Student: We have an Abi-like protein from Fusobacteriales and a 67-residue minibinder.

Target: MIMVRDEFLTFKEQVKLFKDRGMIITDEEKAEKVLQFINYYKLKECSLPYFKNGQYIQDITFDEILTRFYENKNLRINLLRLTEKVEISLKTKFSYLIGEKFGAYGYLDFYK

Starting design: SFLAALKIVIQILSSYVRYQLRILAEAAEDEDEEDEVADFMDDETKELERLLRRLQRWYDLIQAIEQ

Predicted starting complex, target first:
């Protein structure tokens, strides 16, 4: 159950809301089960490129929105992993440059 | 070069974040029937803005290193 327009909506009511706004949902039981695991707000957000003037356009289906959700989720996870690798690389490079100039030159020369 | 490759990666990440921010901003300008979705999107906007600032900081650091 989730709040929408100041009302708490069941999963069945959330599916009805998507349908009433023009989303094509062929398997409503599947959509209800999906909404138990994926927040209504997240699916609504993923659907916004297809939501104009209070109606879904281009005959968008629930399954297409679900596909977009997982694609965006996978892309975000990979981009965050890449961001972490960039951070580690920059910290490593910066630490090397600082050590070379200020604190480890004698030590490095010793091992040459 | 490695630092040039990192700048490209940061630019790609920044472009993705700016795209998501634009989608959220355009949706917030439309007449919206769902205040709760707008509040959720506002929180997400703040998180994405923080990420974008972090990416800009890393980009500026690379520029400084290249001097």

How does the binder sit?

Tutor: All structures and outcomes here are computed, not measured. The binder has two helices. The first lays Leu6, Val9, Ile10, Leu13 and Tyr16 along a mostly hydrophobic target stretch from Leu75 to Leu90. Glu33, Glu34 and Glu36, around the connecting loop, meet the target's N-terminal region. The second helix runs back past target Tyr41, Arg76 and Glu87.

Student: Take the binder swaps F2Y, Y16F and E33Q together. Phe2 touches target Ser89, Tyr16 touches target Leu75 and Leu79, and Glu33 pairs with target Arg21.

Tutor: They are predicted to be tolerated, without a gain, so the start remains the working design. Tyr2 meets target Lys93, Phe16 keeps both leucines, and Gln33 loses the salt bridge. That bridge and the Tyr16 hydroxyl seem dispensable, though the effects could cancel.

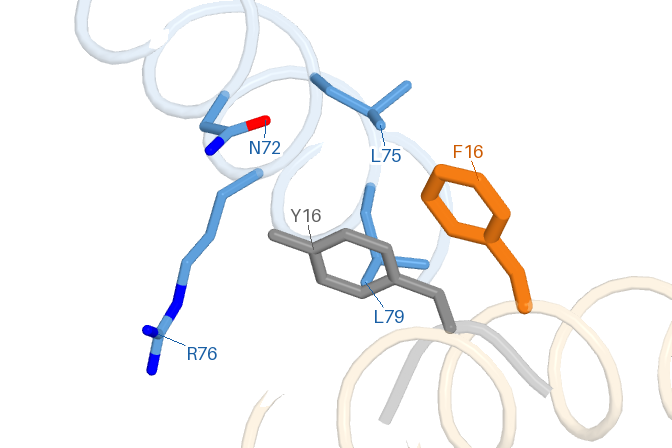
Y16F near target Leu75 and Leu79, with the old side chain gray, the new one orange and target residues blue. In every panel, a dashed line is a polar contact in that particular model; some don't hold up in repeat predictions, and the text doesn't count them.

Student: What about D30L? Asp30 ends the first helix and has no lasting hold on the target.

Tutor: This variant is predicted to bind worse and cannot be placed reliably. The contacts offer no explanation.

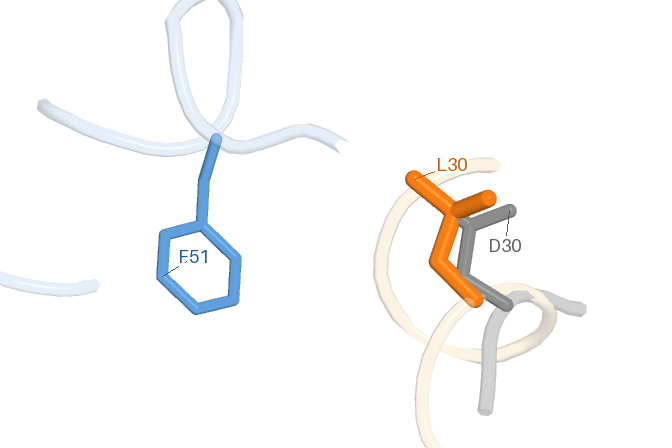
D30L near target Phe51, with the variant laid onto the earlier pose.

Student: And F40L, where the second helix rests against target Tyr41 and Lys42?

Tutor: Predicted binding is essentially unchanged, and the swap isn't kept. Leu40 touches both residues, suggesting that hydrophobic bulk serves here without a ring.

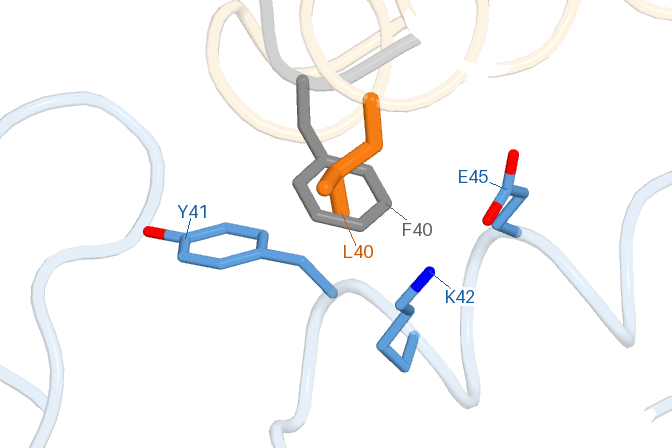
F40L beside target Tyr41, Lys42 and Glu45.

Student: Ile23, in the first helix, only grazes target Pro49. What does I23Y do?

Tutor: It is predicted to boost binding greatly and becomes the working design. Tyr23 lies against Pro49 and hydrogen-bonds to the backbone of target Glu45. Its length probably lets it reach partners that isoleucine cannot. Binder Glu34 also gains a salt bridge with target Lys44.

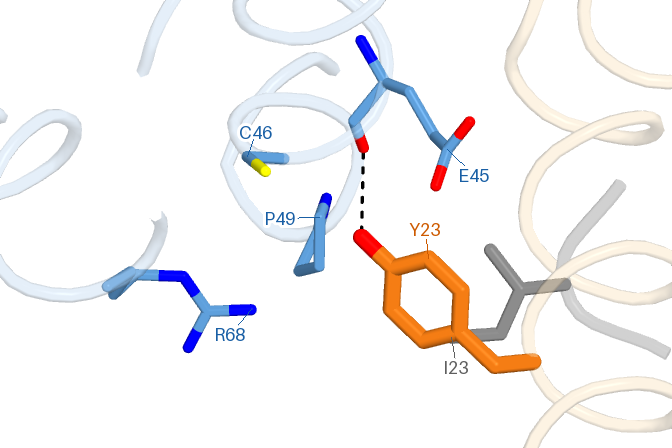
I23Y among target Glu45, Cys46, Pro49 and Arg68.

Student: How about E36Y? Glu36 touches target Met3, Val4 and Tyr41 and hydrogen-bonds to the backbone of target Arg5 and Asp6, close to Asp6's negative charge.

Tutor: The swap is predicted to be severely damaging, leaving no trustworthy pose. A carboxylate is well suited to accepting bonds from backbone amides, which likely outweighs the nearby like charge.

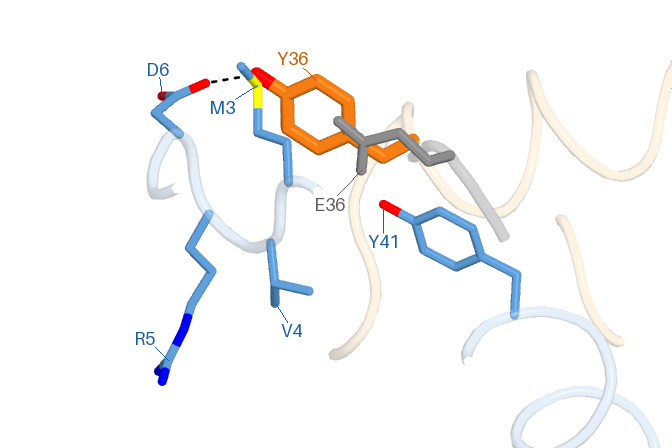
E36Y beside target Met3, Val4, Arg5, Asp6 and Tyr41.

Student: L6E puts a charge where leucine touches target Val86 and Leu90. What happens?

Tutor: It is predicted to improve binding and is carried forward. Glu6 keeps both contacts, hydrogen-bonds to target Ser89 and forms a salt bridge with target Lys93. Binder Phe2 also engages target Lys93 and Tyr96. Glutamate seems to suit this edge of the patch, with its carbons against hydrophobic residues and its tip among polar ones.

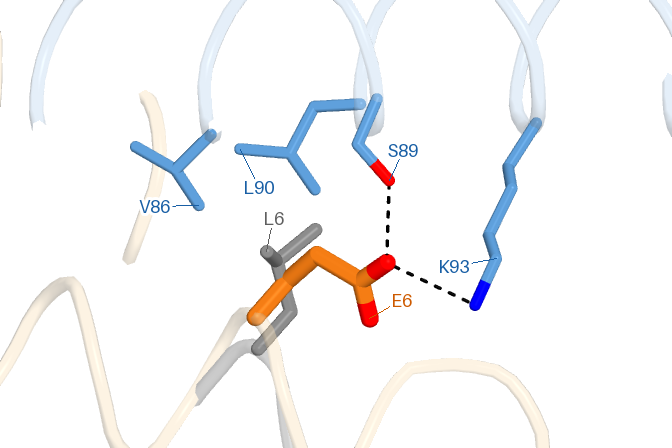
L6E beside target Val86, Ser89, Leu90 and Lys93.

Student: Now L3M, E34T and E44Q. Leu3 touches target Lys93 and Phe94. Glu34 pairs with target Arg21 and Lys44 and hydrogen-bonds to target Tyr40. Glu44 pairs with target Lys42, near target Glu45.

Tutor: Together they are predicted to impair binding. Met3 keeps its neighbours and adds target Leu90, and Gln44 hydrogen-bonds to target Arg76, but Thr34 loses touch with the target. Losing Glu34's network is a plausible cause, though no swap is isolated.

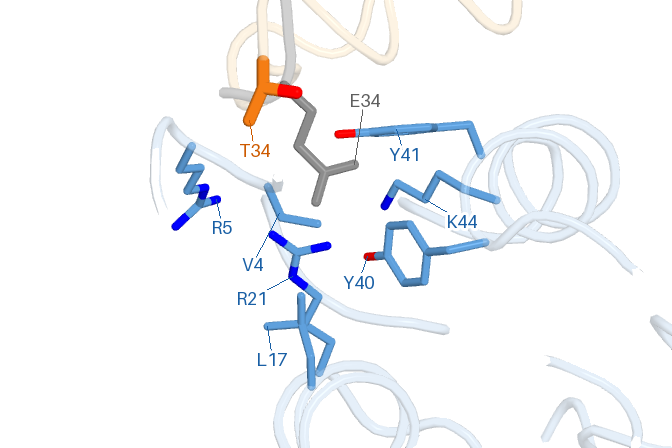
E34T near target Val4, Arg5, Arg21, Tyr40 and Lys44.

Student: And L3K alone, at that contact with target Lys93 and Phe94?

Tutor: Predicted binding is much worse. The pose shifts, Lys3 only brushes Lys93, and binder Phe2 loses target Lys93 and Tyr96. A positive charge probably sits poorly beside another lysine and covers Phe94 less well.

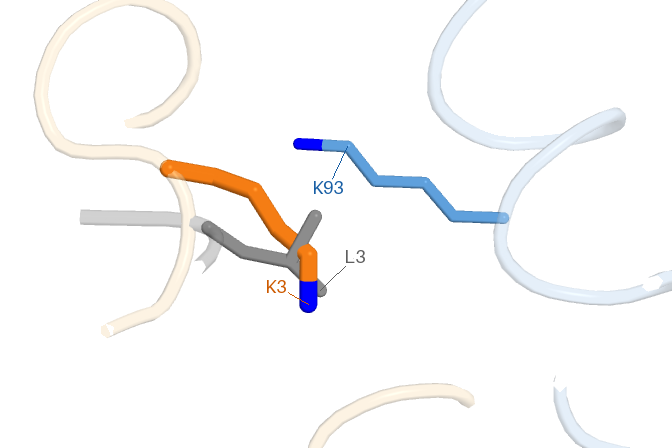
L3K near target Lys93, with the old binder laid onto the new pose.

Student: Glu44 lies between an opposite charge, target Lys42, and a like one, target Glu45. What about E44L?

Tutor: That is predicted to diminish binding. Leu44 leans on target Arg76 but forms no salt bridge. The attraction apparently matters more than the repulsion.

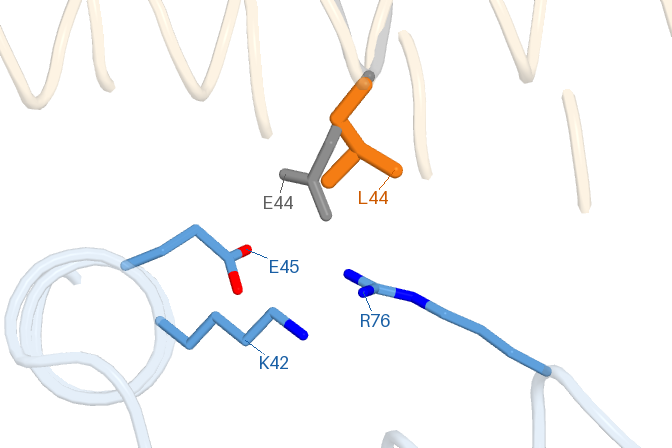
E44L among target Lys42, Glu45 and Arg76.

Student: M41V changes a second-helix residue touching target Glu45 and Leu48. How does it fare?

Tutor: It is predicted to bind worse. Val41 reaches neither, so it is probably too short, and its branched shape also suits helices less well.

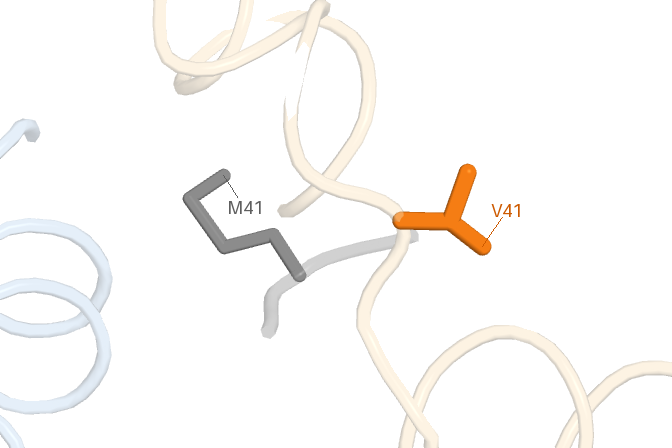
M41V, with the old binder laid onto the new pose and no target residue close enough to draw.

Student: Glu47 hardly reaches target Arg76. What does E47F give?

Tutor: The swap is predicted to be damaging. Phe47 contacts target Arg76 and Leu80, but binder Val9 and Leu13 lose contacts with target Leu82, Leu79 and Thr83. The added bulk may ease the first helix off its patch.

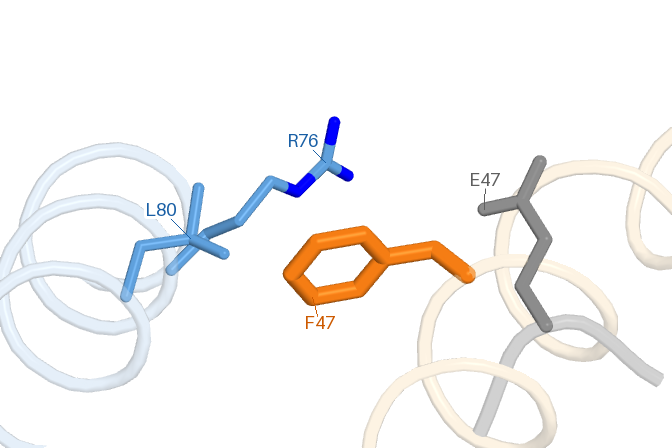
E47F beside target Arg76 and Leu80.

Student: What of E44Y, replacing the partner of target Lys42 with a ring?

Tutor: It is predicted to impair binding sharply. Tyr44 rests on target Arg76, the salt bridge goes, and binder Tyr23 loses its backbone hydrogen bond. The ring may add crowding to the cost of losing the charge.

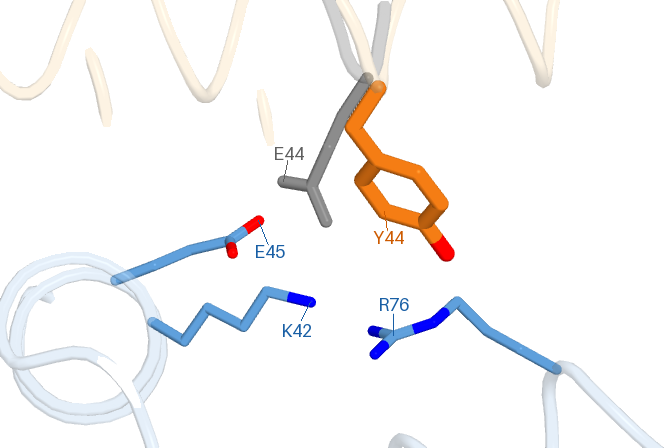
E44Y among target Lys42, Glu45 and Arg76.

Student: Consider E36I, L48K and L61M. Glu36 holds the target's N-terminal backbone, binder Leu48 skims target Arg76, and Leu61 touches target Phe94.

Tutor: This variant is predicted to bind far worse. Ile36 retains only target Tyr41, Lys48 brings positive charge near Arg76, and Met61 loses Phe94. Any could contribute, though the missing backbone bonds echo E36Y.

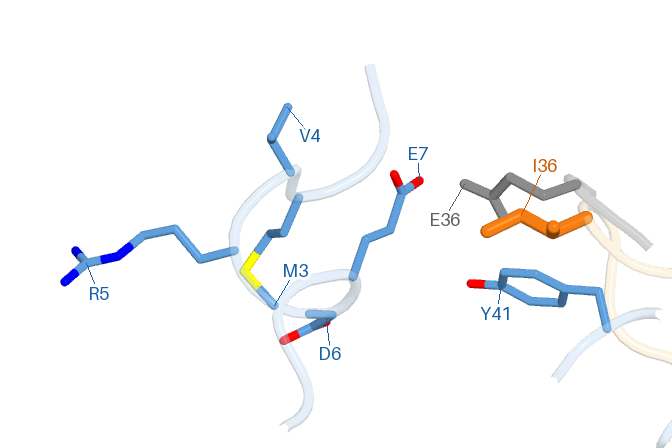
E36I near target Met3, Val4, Arg5, Asp6 and Tyr41.

Student: Leu13 sits against target Leu79, Leu82 and Thr83. What about L13K?

Tutor: It is predicted to be very damaging, and no dependable pose emerges. Unlike position 6, this site is central to the hydrophobic patch, so the charge would likely be buried without a partner.

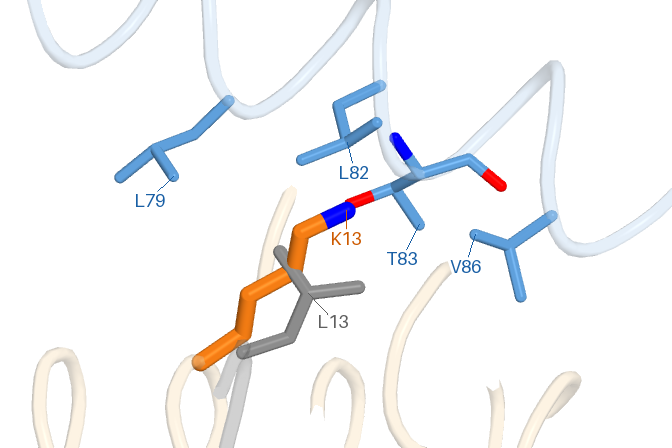
L13K among target Leu79, Leu82, Thr83 and Val86.

Student: And Y23K, where tyrosine meets target Pro49 and the backbone of target Glu45?

Tutor: Binding is predicted to diminish. Lys23 holds neither contact. Length alone seems insufficient, and the ring and hydroxyl are probably what fit.

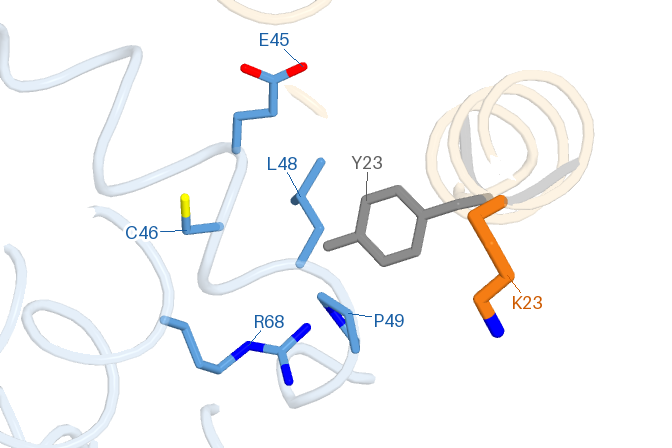
Y23K near target Glu45, Pro49 and Arg68.

Student: Suppose we combine E44Y, L48K and L51F. Glu44 pairs with target Lys42, while binder Leu48 grazes target Arg76 and Leu51 grazes target Leu80 and Thr83.

Tutor: The combination is predicted to impair binding heavily, with no reliable placement. E44Y alone already does that much harm, so we learn little about the other two.

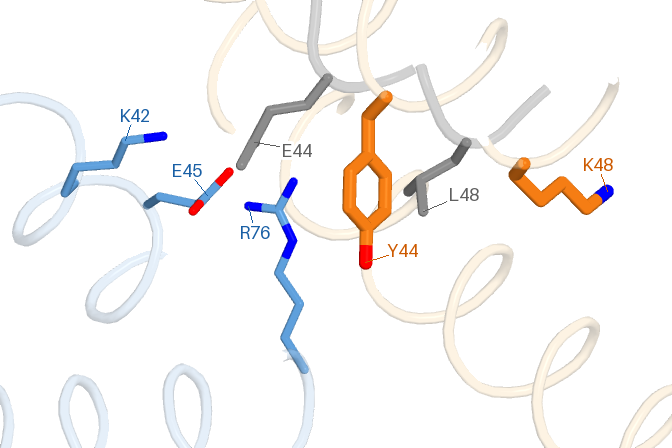
E44Y and L48K near target Lys42, Glu45 and Arg76.

Student: How about D30L, R53S and I65V? Asp30 now brushes target Leu48, Phe51 and Lys52, Arg53 has no regular target partner, and Ile65 touches target Phe94.

Tutor: The set is predicted to be advantageous, and all three enter the working design. Leu30 lightly touches the same residues plus target Pro49, Ser53 stays clear, and Val65 keeps Phe94. Such small differences don't explain the gain. D30L alone did worse in the starting design, so either context matters or the other swaps compensate.

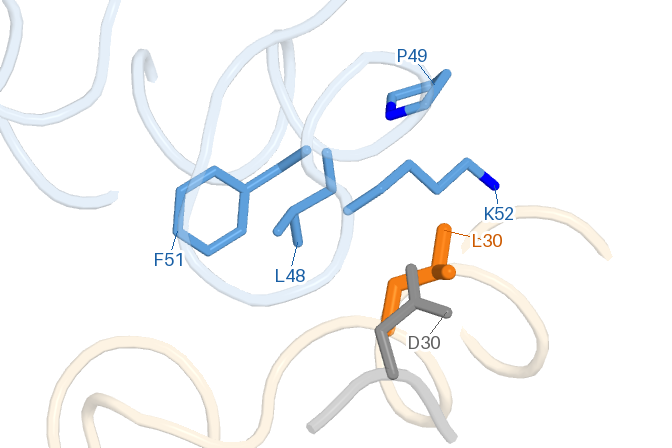
D30L near target Leu48, Pro49, Phe51 and Lys52.

Student: What does F40S do to the contact with target Tyr41 and Lys42?

Tutor: It is predicted to diminish binding. Ser40 hydrogen-bonds to Lys42 but leaves Tyr41, and binder Glu31 loses a salt bridge with target Lys44. Since leucine was tolerated, the likely problem is lost hydrophobic bulk.

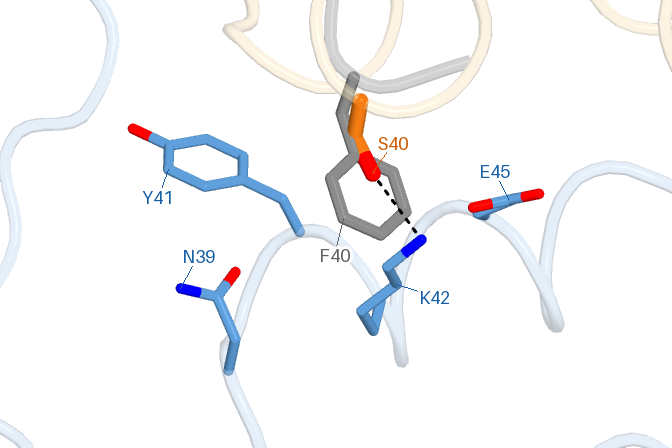
F40S near target Asn39, Tyr41, Lys42 and Glu45.

Student: And F40S with D32G and E47F? Phe40 has those same neighbours, loop residue Asp32 has no firm target contact, and Glu47 skims target Arg76.

Tutor: This variant is predicted to bind much worse. Ser40 hydrogen-bonds to target Lys42 and Glu45, Phe47 meets Arg76, and Gly32 stays unengaged, while binder Tyr23 loses its backbone bond. F40S and E47F were each unfavorable alone, so their costs may add; glycine's share is unknown.

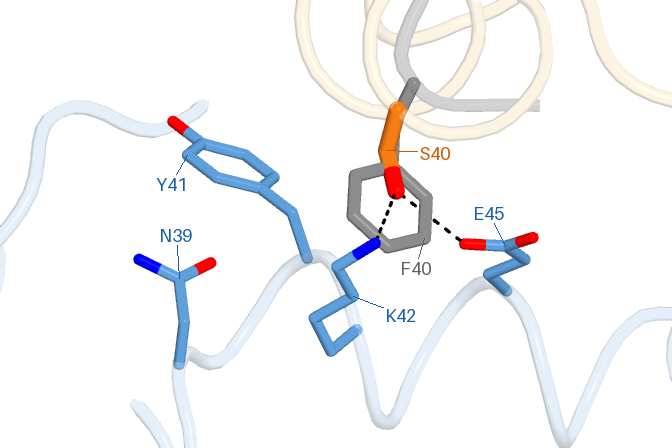
F40S in the triple variant, near target Tyr41, Lys42 and Glu45.

Student: Which design comes out best?

Tutor: The one carrying L6E, I23Y, D30L, R53S and I65V. It is predicted to bind far better than the start, with a confidently modelled interface.

Final design: SFLAAEKIVIQILSSYVRYQLRYLAEAAELEDEEDEVADFMDDETKELERLLSRLQRWYDLIQAVEQ

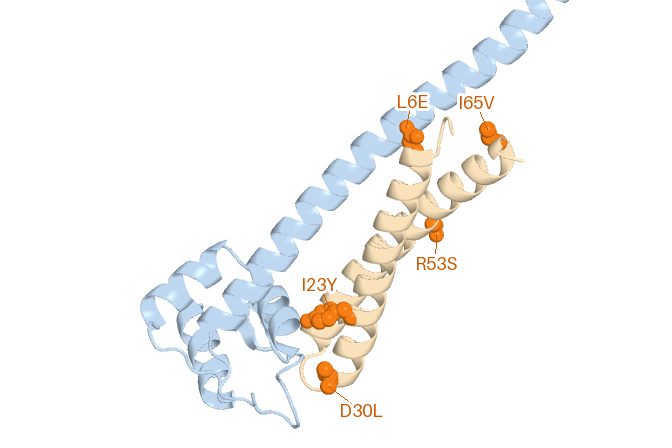
The final complex, with the target pale blue, the binder pale orange and side chains that differ from the start as orange spheres.

Student: So what does this target want from a binder?

Tutor: The predictions favor hydrophobic cover for target Leu79 through Phe94, with leucine at binder positions 13 and 3. At the patch's edge, they favor glutamate at 6 for target Ser89 and Lys93. Tyrosine at 23, reaching target Pro49 and the Glu45 backbone, gives the largest predicted gain. Position 40 prefers phenylalanine or leucine, and 41 needs reach like methionine's.

They also favor binder glutamates at 36 for the target's N-terminal backbone, at 44 for target Lys42 and, less certainly, at 34 for target Arg21 and Lys44. Avoid lysine at 3, 13 or 23, small residues at 40 or 41, and aromatic rings at 36, 44 or 47. A new contact tends not to pay when it displaces established ones.